The target is a peroxidase: MASETHHTAPTQFAEVDGVRYAYRRLGPEGGVPLVMLQHFTGNLDNWDPALVDALAAEREVVLVDYPGVASSSGTPADTVAQMAQQMISFTVALGLEQIDLLGFSIGGFVAQDMALVRPRLIRRLILVGTGPKGGPGMHGWRNDIETHARAAVPTGEDLLYIFFAHTETSQAKGVEFLGRFLARTEDRDVPSSLASRDAQYDAVLEWGIPDHGALQRLTGIQCPTLILQGDNDLMIPTRGSYLMAGLIPDAQIRIYPDAAHASLFQYPTEAAKDVNEFLG

The starting design is a 69-residue minibinder: MLSIPFNAKDIKLKQRLTMELIKKIEAYDAGDDLDDDDLKEFLREFVKAHGYELTDEEVESSFETLFKL

Predicted complex (target, then binder):
Amino acid sequence: MASETHHTAPTQFAEVDGVRYAYRRLGPEGGVPLVMLQHFTGNLDNWDPALVDALAAEREVVLVDYPGVASSSGTPADTVAQMAQQMISFTVALGLEQIDLLGFSIGGFVAQDMALVRPRLIRRLILVGTGPKGGPGMHGWRNDIETHARAAVPTGEDLLYIFFAHTETSQAKGVEFLGRFLARTEDRDVPSSLASRDAQYDAVLEWGIPDHGALQRLTGIQCPTLILQGDNDLMIPTRGSYLMAGLIPDAQIRIYPDAAHASLFQYPTEAAKDVNEFLG
Amino acid sequence: MLSIPFNAKDIKLKQRLTMELIKKIEAYDAGDDLDDDDLKEFLREFVKAHGYELTDEEVESSFETLFKL
Repeated sequence: MASETHHTAPTQFAEVDGVRYAYRRLGPEGGVPLVMLQHFTGNLDNWDPALVDALAAEREVVLVDYPGVASSSGTPADTVAQMAQQMISFTVALGLEQIDLLGFSIGGFVAQDMALVRPRLIRRLILVGTGPKGGPGMHGWRNDIETHARAAVPTGEDLLYIFFAHTETSQAKGVEFLGRFLARTEDRDVPSSLASRDAQYDAVLEWGIPDHGALQRLTGIQCPTLILQGDNDLMIPTRGSYLMAGLIPDAQIRIYPDAAHASLFQYPTEAAKDVNEFLG
Repeated sequence: MLSIPFNAKDIKLKQRLTMELIKKIEAYDAGDDLDDDDLKEFLREFVKAHGYELTDEEVESSFETLFKL
């Protein structure tokens, strides 16, 4: 309990199938660990320490870099299906027989596939700022969003544009978030490359090709599921969360006010409380 | 803002209504001539099937969220 925080947990490595995965692990052992899957171009450092620390106070938390992303080796995947297989392999390499799984953004796409491919691996599923395969509005981003999300040299202003609502209050919360995750001073992760960015956007585009059959796959997610979303997500439209809640058999949904893609970073205390209550 | 505790007893109904909602969204995005009031009434039926009722403000907010990107 008094040992590791998001800022202090050491980067560790696990090797499976020729990939050396960078990960961090913190919080009390003995329960079902929570594996957290990161957003587009995000790395280990890009999780909100306020969110992670609040979760890790109650349970073991595992953060991981996808293959070819940041400190993980390998070639970045360009489909969500491949990313899901890789994350399943990672959990096996750590000897995890059952996990709780949180997926943010593209990590939510990966988490949905994992829950379908390995239903007994996932005890409870949390989908944040994400959307259903094949759903309306899922095929790519608005031009202004894509421009900021794919900037060659990304800035804090790019992140504020894509992650927070374009209101004074939400933007101020975004600035507070930026201050929190920039505080780590030692053992920092590596920024994502342009190659990994491009591969991940190809995966985003493939996920969003209109497909009613893909939408109906959600009826096969049997584990209890919590869906968290901002009321005005500019990257992955908020309506997709209602559609997932309607198709997943055992779903709950929470919509945060005056929030966009990164509602969990705008309301880290509230999101941690909602997740901790859901996970028990 | 819409927060719905989805009732497992009506799983087949909610899934059927959700596929209907998706088709209405696709038609709306394509520019088909759909009556906004009919869509709002559909939303009331959609959440009522889940054991929940929307206030008028919630209907307007939900309609904006689901149909007005």

The binder's first helix lies across a largely nonpolar patch formed by the target's Leu215, Leu243, Gly246 and Leu247, with His212 toward one end and Pro249 toward the other. Its third helix meets the target's Arg239 and Tyr242, and its N-terminus reaches a target strand at Ile255. Throughout, residues numbered up to 69 are the binder's, and higher numbers are the target's.

Every structure and every effect on binding here is computed, not measured. Each mutant is compared with its parent, the best design up to that point.

## I22S and K23R

Together, I22S and K23R are predicted to leave binding about the same. In the first helix, Ile22 rests against Leu215 and Leu243, whereas serine reaches only Leu243. Arg23 keeps the lysine's contact with His212 and adds a hydrogen bond to it. A loss and a gain may cancel, or neither may matter much. The parent stays.

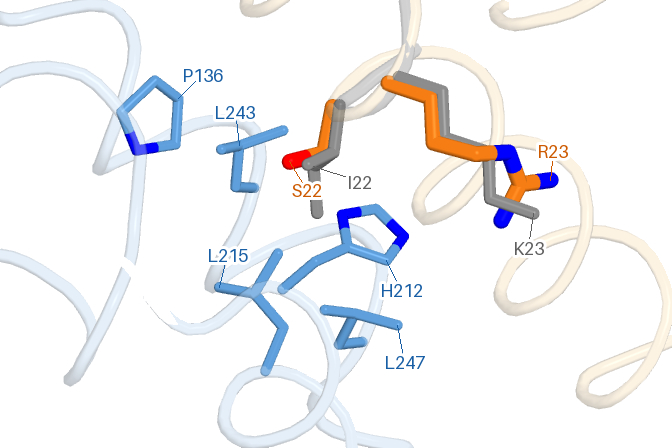
I22S and K23R near His212, Leu215 and Leu243, with old side chains in gray, new ones in orange and target residues in blue. In every panel, a dashed line is a polar contact in that particular model; the text goes by what most predictions agree on, which may be fewer bonds.

## Q15D

Q15D is predicted to impair binding severely. From the first helix, Gln15 touches Thr219 and Leu247 and hydrogen-bonds to the Leu247 backbone. Aspartate retains only the packing against Leu247, and neighboring Lys14 loses its bond to Ala245. A likely problem is the negative charge, which is poorly suited to a spot beside a leucine and backbone carbonyls.

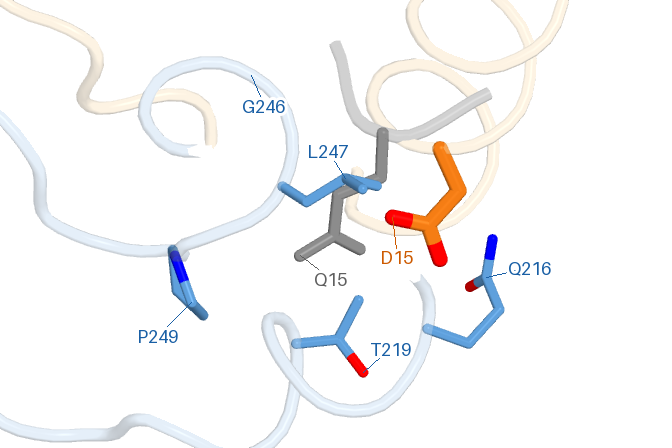
Q15D beside the target's Gln216, Thr219 and Leu247.

## L69Q

At the binder's C-terminus, L69Q is expected to enhance affinity. Leucine lies against Pro237 and Arg239, while glutamine instead meets Asn232 and hydrogen-bonds to the backbone of Asp231. An amide plausibly suits this polar loop. At the other end of the chain, Leu2 also gains a backbone hydrogen bond with Ile255, which may contribute. This mutant becomes the parent.

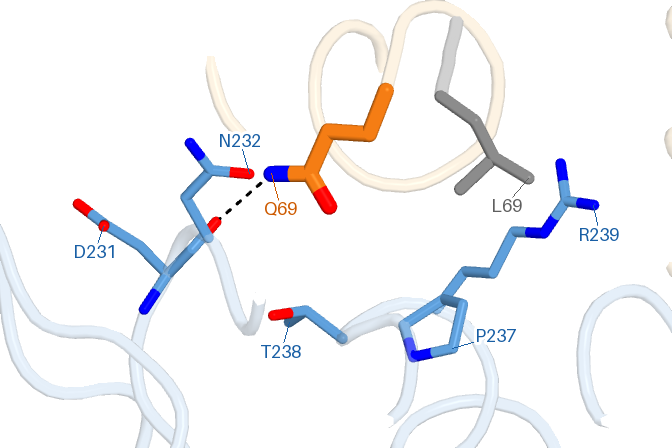
L69Q among the target's Asp231, Asn232, Pro237 and Arg239.

## L66K

In the third helix, L66K is expected to reduce affinity sharply. Leu66 nestles against Arg239 and Tyr242. Lysine touches Thr238 and Tyr242 and still has a backbone bond to Arg239, but no longer packs against it, and Thr65 loses its hold on Thr238 and Tyr242. Trading a nonpolar side chain for a positive charge beside an arginine is probably costly.

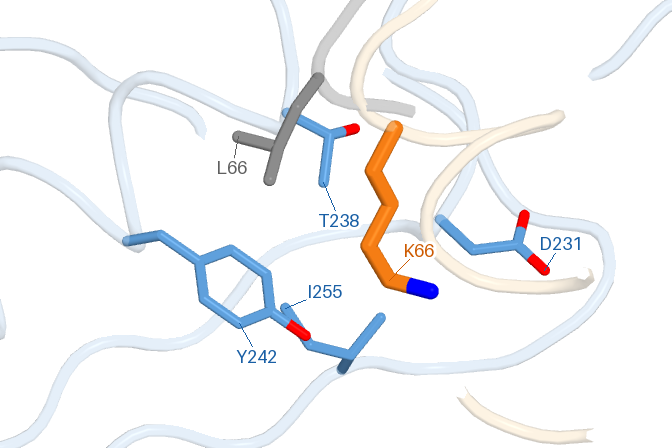
L66K near the target's Thr238 and Tyr242, with the old binder superimposed on the new pose.

## K14R

K14R is predicted to impair binding. Lys14, in the first helix, donates hydrogen bonds to the backbone of Ala245, Ile248 and Pro249, where a target helix ends. Arginine keeps the charge but bonds to Gly246 in place of Ala245, and the binder's Ile4 and Phe6 lose their backbone pairing with the target strand. The bulkier group may fit only by shifting its surroundings.

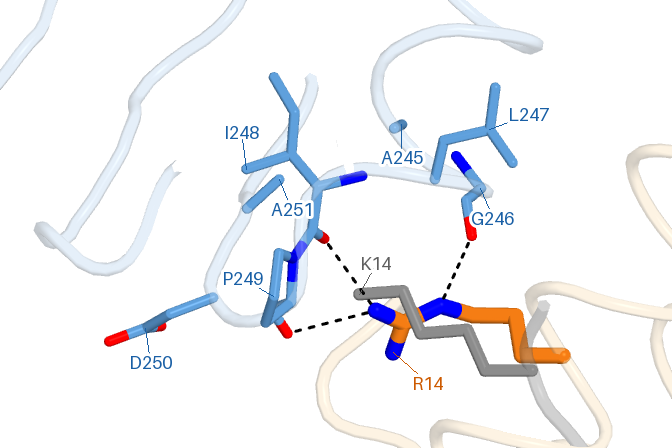
K14R with the target's Ala245, Gly246, Ile248 and Pro249.

## E26W

With E26W, affinity is expected to fall steeply. Glu26, late in the first helix, touches His212 and hydrogen-bonds to it. Tryptophan does both and also reaches Gly135, Pro136 and Pro210. Far away, however, Met1 and Leu2 lose packing against the target strand. The large ring may nudge the whole binder, so that extra local contact comes at a price elsewhere.

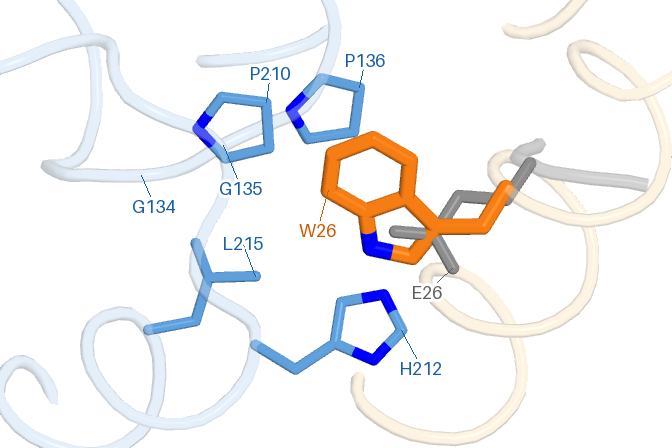
E26W alongside the target's Gly135, Pro136, Pro210 and His212.

## L2V and L21F

The combination of L2V and L21F is predicted to impair binding. In the binder's strand, Leu2 lies against Ile255 and pairs with its backbone. Valine gives this up for a backbone bond to Tyr242, and Phe6 loses its pairing with Ala251. In the first helix, Phe21 touches Leu243 just as leucine does. The disturbed strand seems the likelier cause, although neither substitution is tested alone.

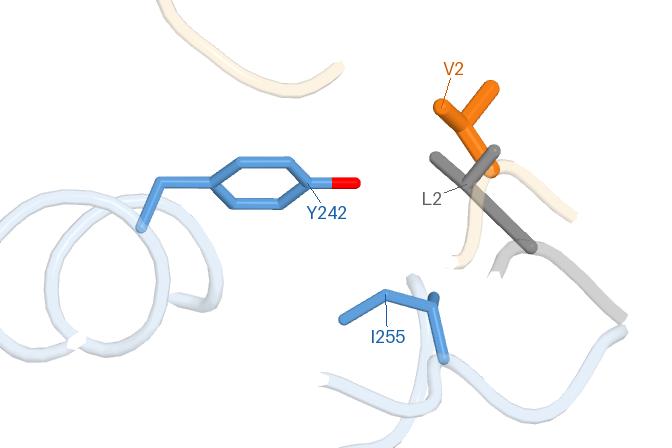
L2V next to the target's Tyr242 and Ile255.

## Q15S

Q15S is expected to make little difference to affinity and is not carried forward. In the current parent, Gln15 rests only on Thr219, which serine merely grazes. The long side chain thus appears dispensable. Although the parents differ, this suggests that aspartate's penalty comes more from its charge than from its shortness.

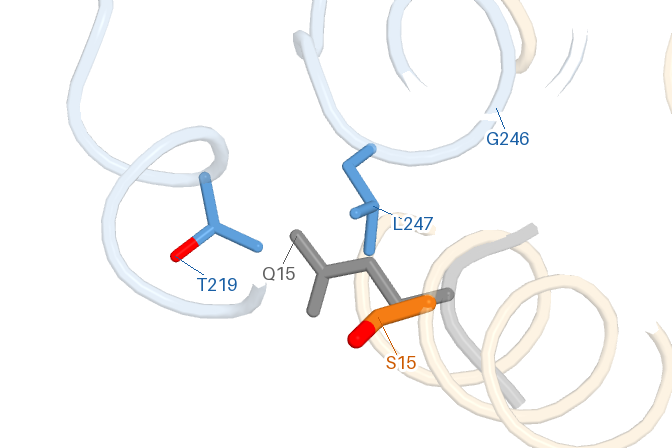
Q15S near the target's Thr219, Gly246 and Leu247.

## T65Q

Predicted binding is essentially unchanged by T65Q. Both side chains reach from the third helix to Thr238 and Tyr242, and glutamine adds a hydrogen bond to the tyrosine. That bond may only repay the cost of displacing water and fixing a flexible side chain in place. Threonine stays.

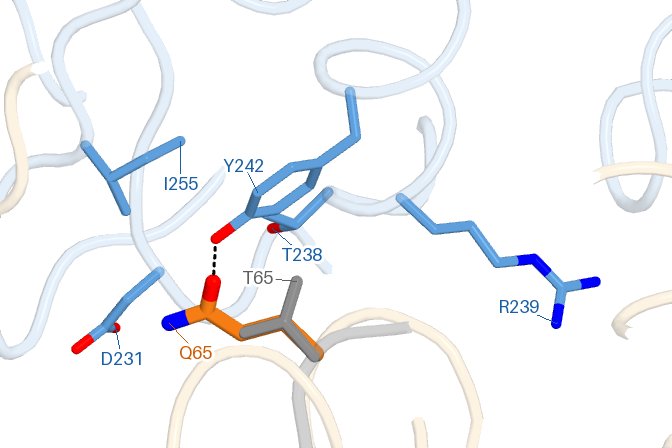
T65Q beside the target's Thr238 and Tyr242.

## K14H

K14H is predicted to impair binding greatly. Histidine makes none of lysine's hydrogen bonds to Ala245, Ile248 and Pro249, and only skims Gly246 and Leu247. Farther along the helix, Thr18, Met19 and Ile25 each lose some contact. Shorter and usually uncharged, histidine probably cannot serve the backbone carbonyls that lysine reaches.

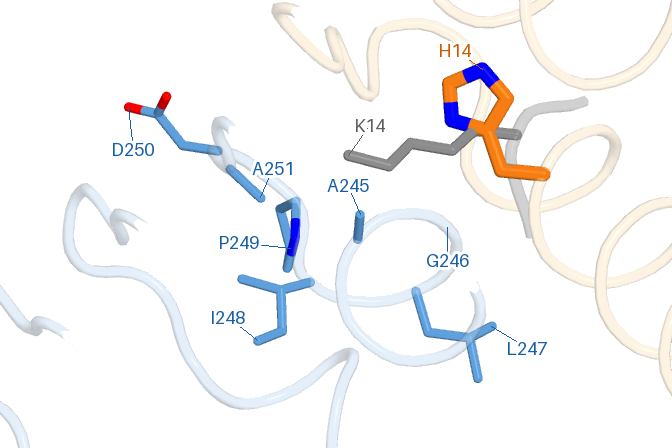
K14H with the target's Gly246, Leu247, Ile248 and Pro249.

## I22V and L66I

Made together, I22V and L66I are predicted to improve binding, and both pass into the new parent. Val22 keeps isoleucine's contacts with His212, Leu215 and Leu243, while Ile66 keeps leucine's with Arg239 and Tyr242. Elsewhere, Gln15 and Met19 gain contact with Leu247. Subtly different nonpolar shapes may seat the helices better, but the gain cannot be assigned to either substitution.

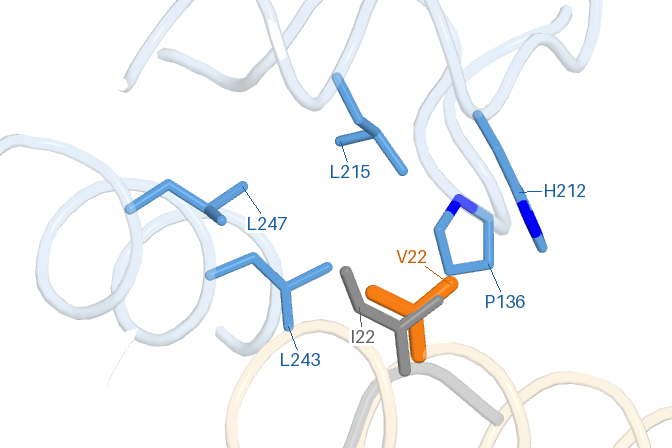
I22V among the target's His212, Leu215 and Leu243.

## K14Y and I25Y

A mutant carrying K14Y and I25Y, both in the first helix, is expected to have reduced affinity. Tyr14 still touches Gly246 but lacks lysine's bonds to the target backbone. Tyr25 meets Pro136 and Arg239 as isoleucine does, yet the salt bridge from Asp29 to Arg239 disappears. Either change could be responsible, though losing Lys14 fits the other results at that position.

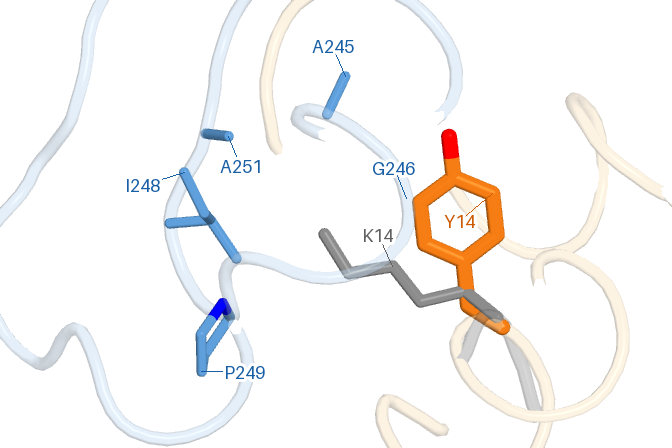
K14Y near the target's Ala245, Gly246, Ile248 and Pro249.

## T18R and S62Q

Pairing T18R with S62Q is predicted to impair binding drastically. In the parent, Thr18 of the first helix tucks against Leu243, Gly246 and Leu247 and hydrogen-bonds to the Gly246 backbone, while Ser62 of the third helix just brushes Tyr242. The mutant cannot be placed reliably on the target, so its contacts are unknown. A long, charged arginine in threonine's snug space is the main suspect, but Gln62 may share the blame.

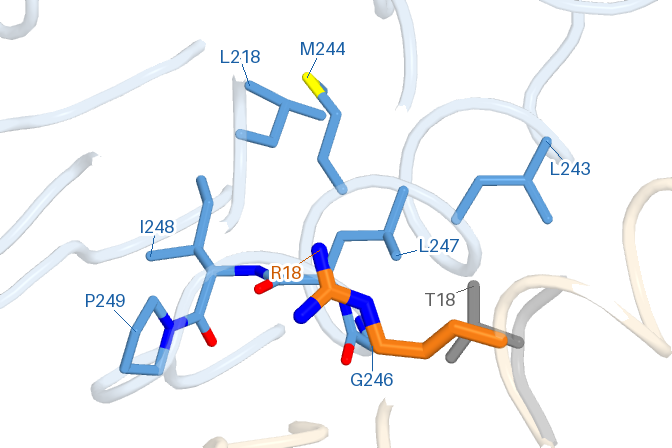
T18R by the target's Leu243, Gly246 and Leu247, with the mutant superimposed on the parent's pose.

## I11R

Near the start of the first helix, I11R is expected to enhance affinity, and it is kept. Isoleucine and arginine both lean on Pro249, so the direct contacts do not explain the gain. Elsewhere, Gln15 trades its hydrogen bond to Leu247 for one to Gln216, and Phe46 reaches Gly246. Attraction to the target's nearby Asp250 is conceivable, though no salt bridge appears.

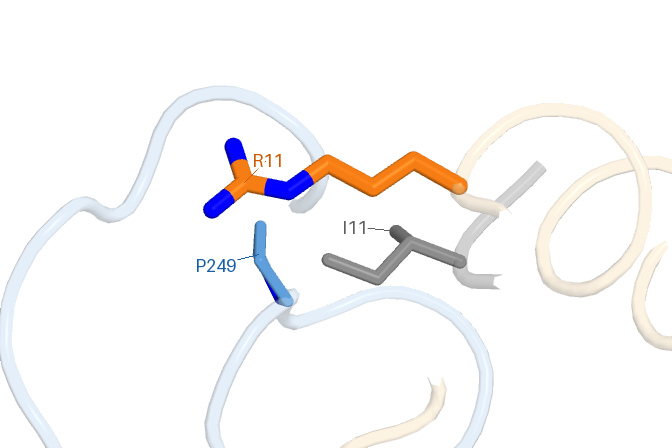
I11R against the target's Pro249.

## What this target wants

The best design carries I11R, I22V, L66I and L69Q and is predicted to bind far better than the start: MLSIPFNAKDRKLKQRLTMELVKKIEAYDAGDDLDDDDLKEFLREFVKAHGYELTDEEVESSFETIFKQ

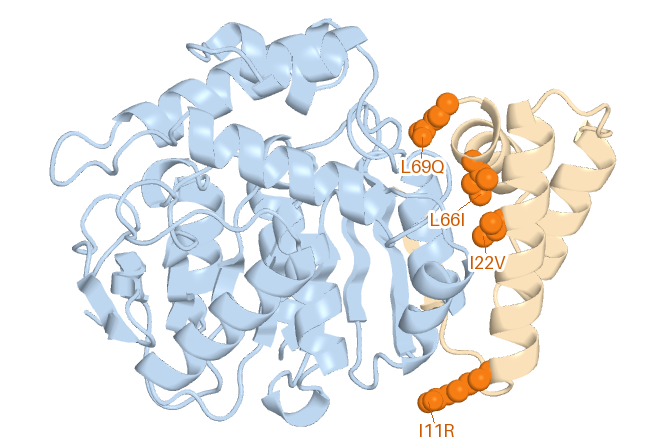
The final complex, with the target in pale blue, the binder in pale orange and the side chains changed by I11R, I22V, L66I and L69Q as orange spheres.

The predictions favor a first helix anchored by lysine at position 14, whose tip bonds to the target backbone around Ile248 and Pro249. Compact side chains, Thr18 and Val22, cover the nonpolar patch around Leu243, although both positions are varied only in double mutants. Farther along, Glu26 bonds to His212 and Asp29 pairs with Arg239.

Around this core, they favor a branched nonpolar residue at 66 against Arg239 and Tyr242, glutamine at 69 by the Asp231 loop, and arginine at 11. The binder's N-terminal strand seems best kept paired with the target's Ala251 to Ile255. Positions 15 and 65 tolerate the other neutral polar residues tried.

The predictions argue against replacing Lys14, even with arginine, and against aspartate at 15, lysine at 66, tryptophan at 26 and probably arginine at 18. At this site, matching size and charge appears to matter more than adding contacts.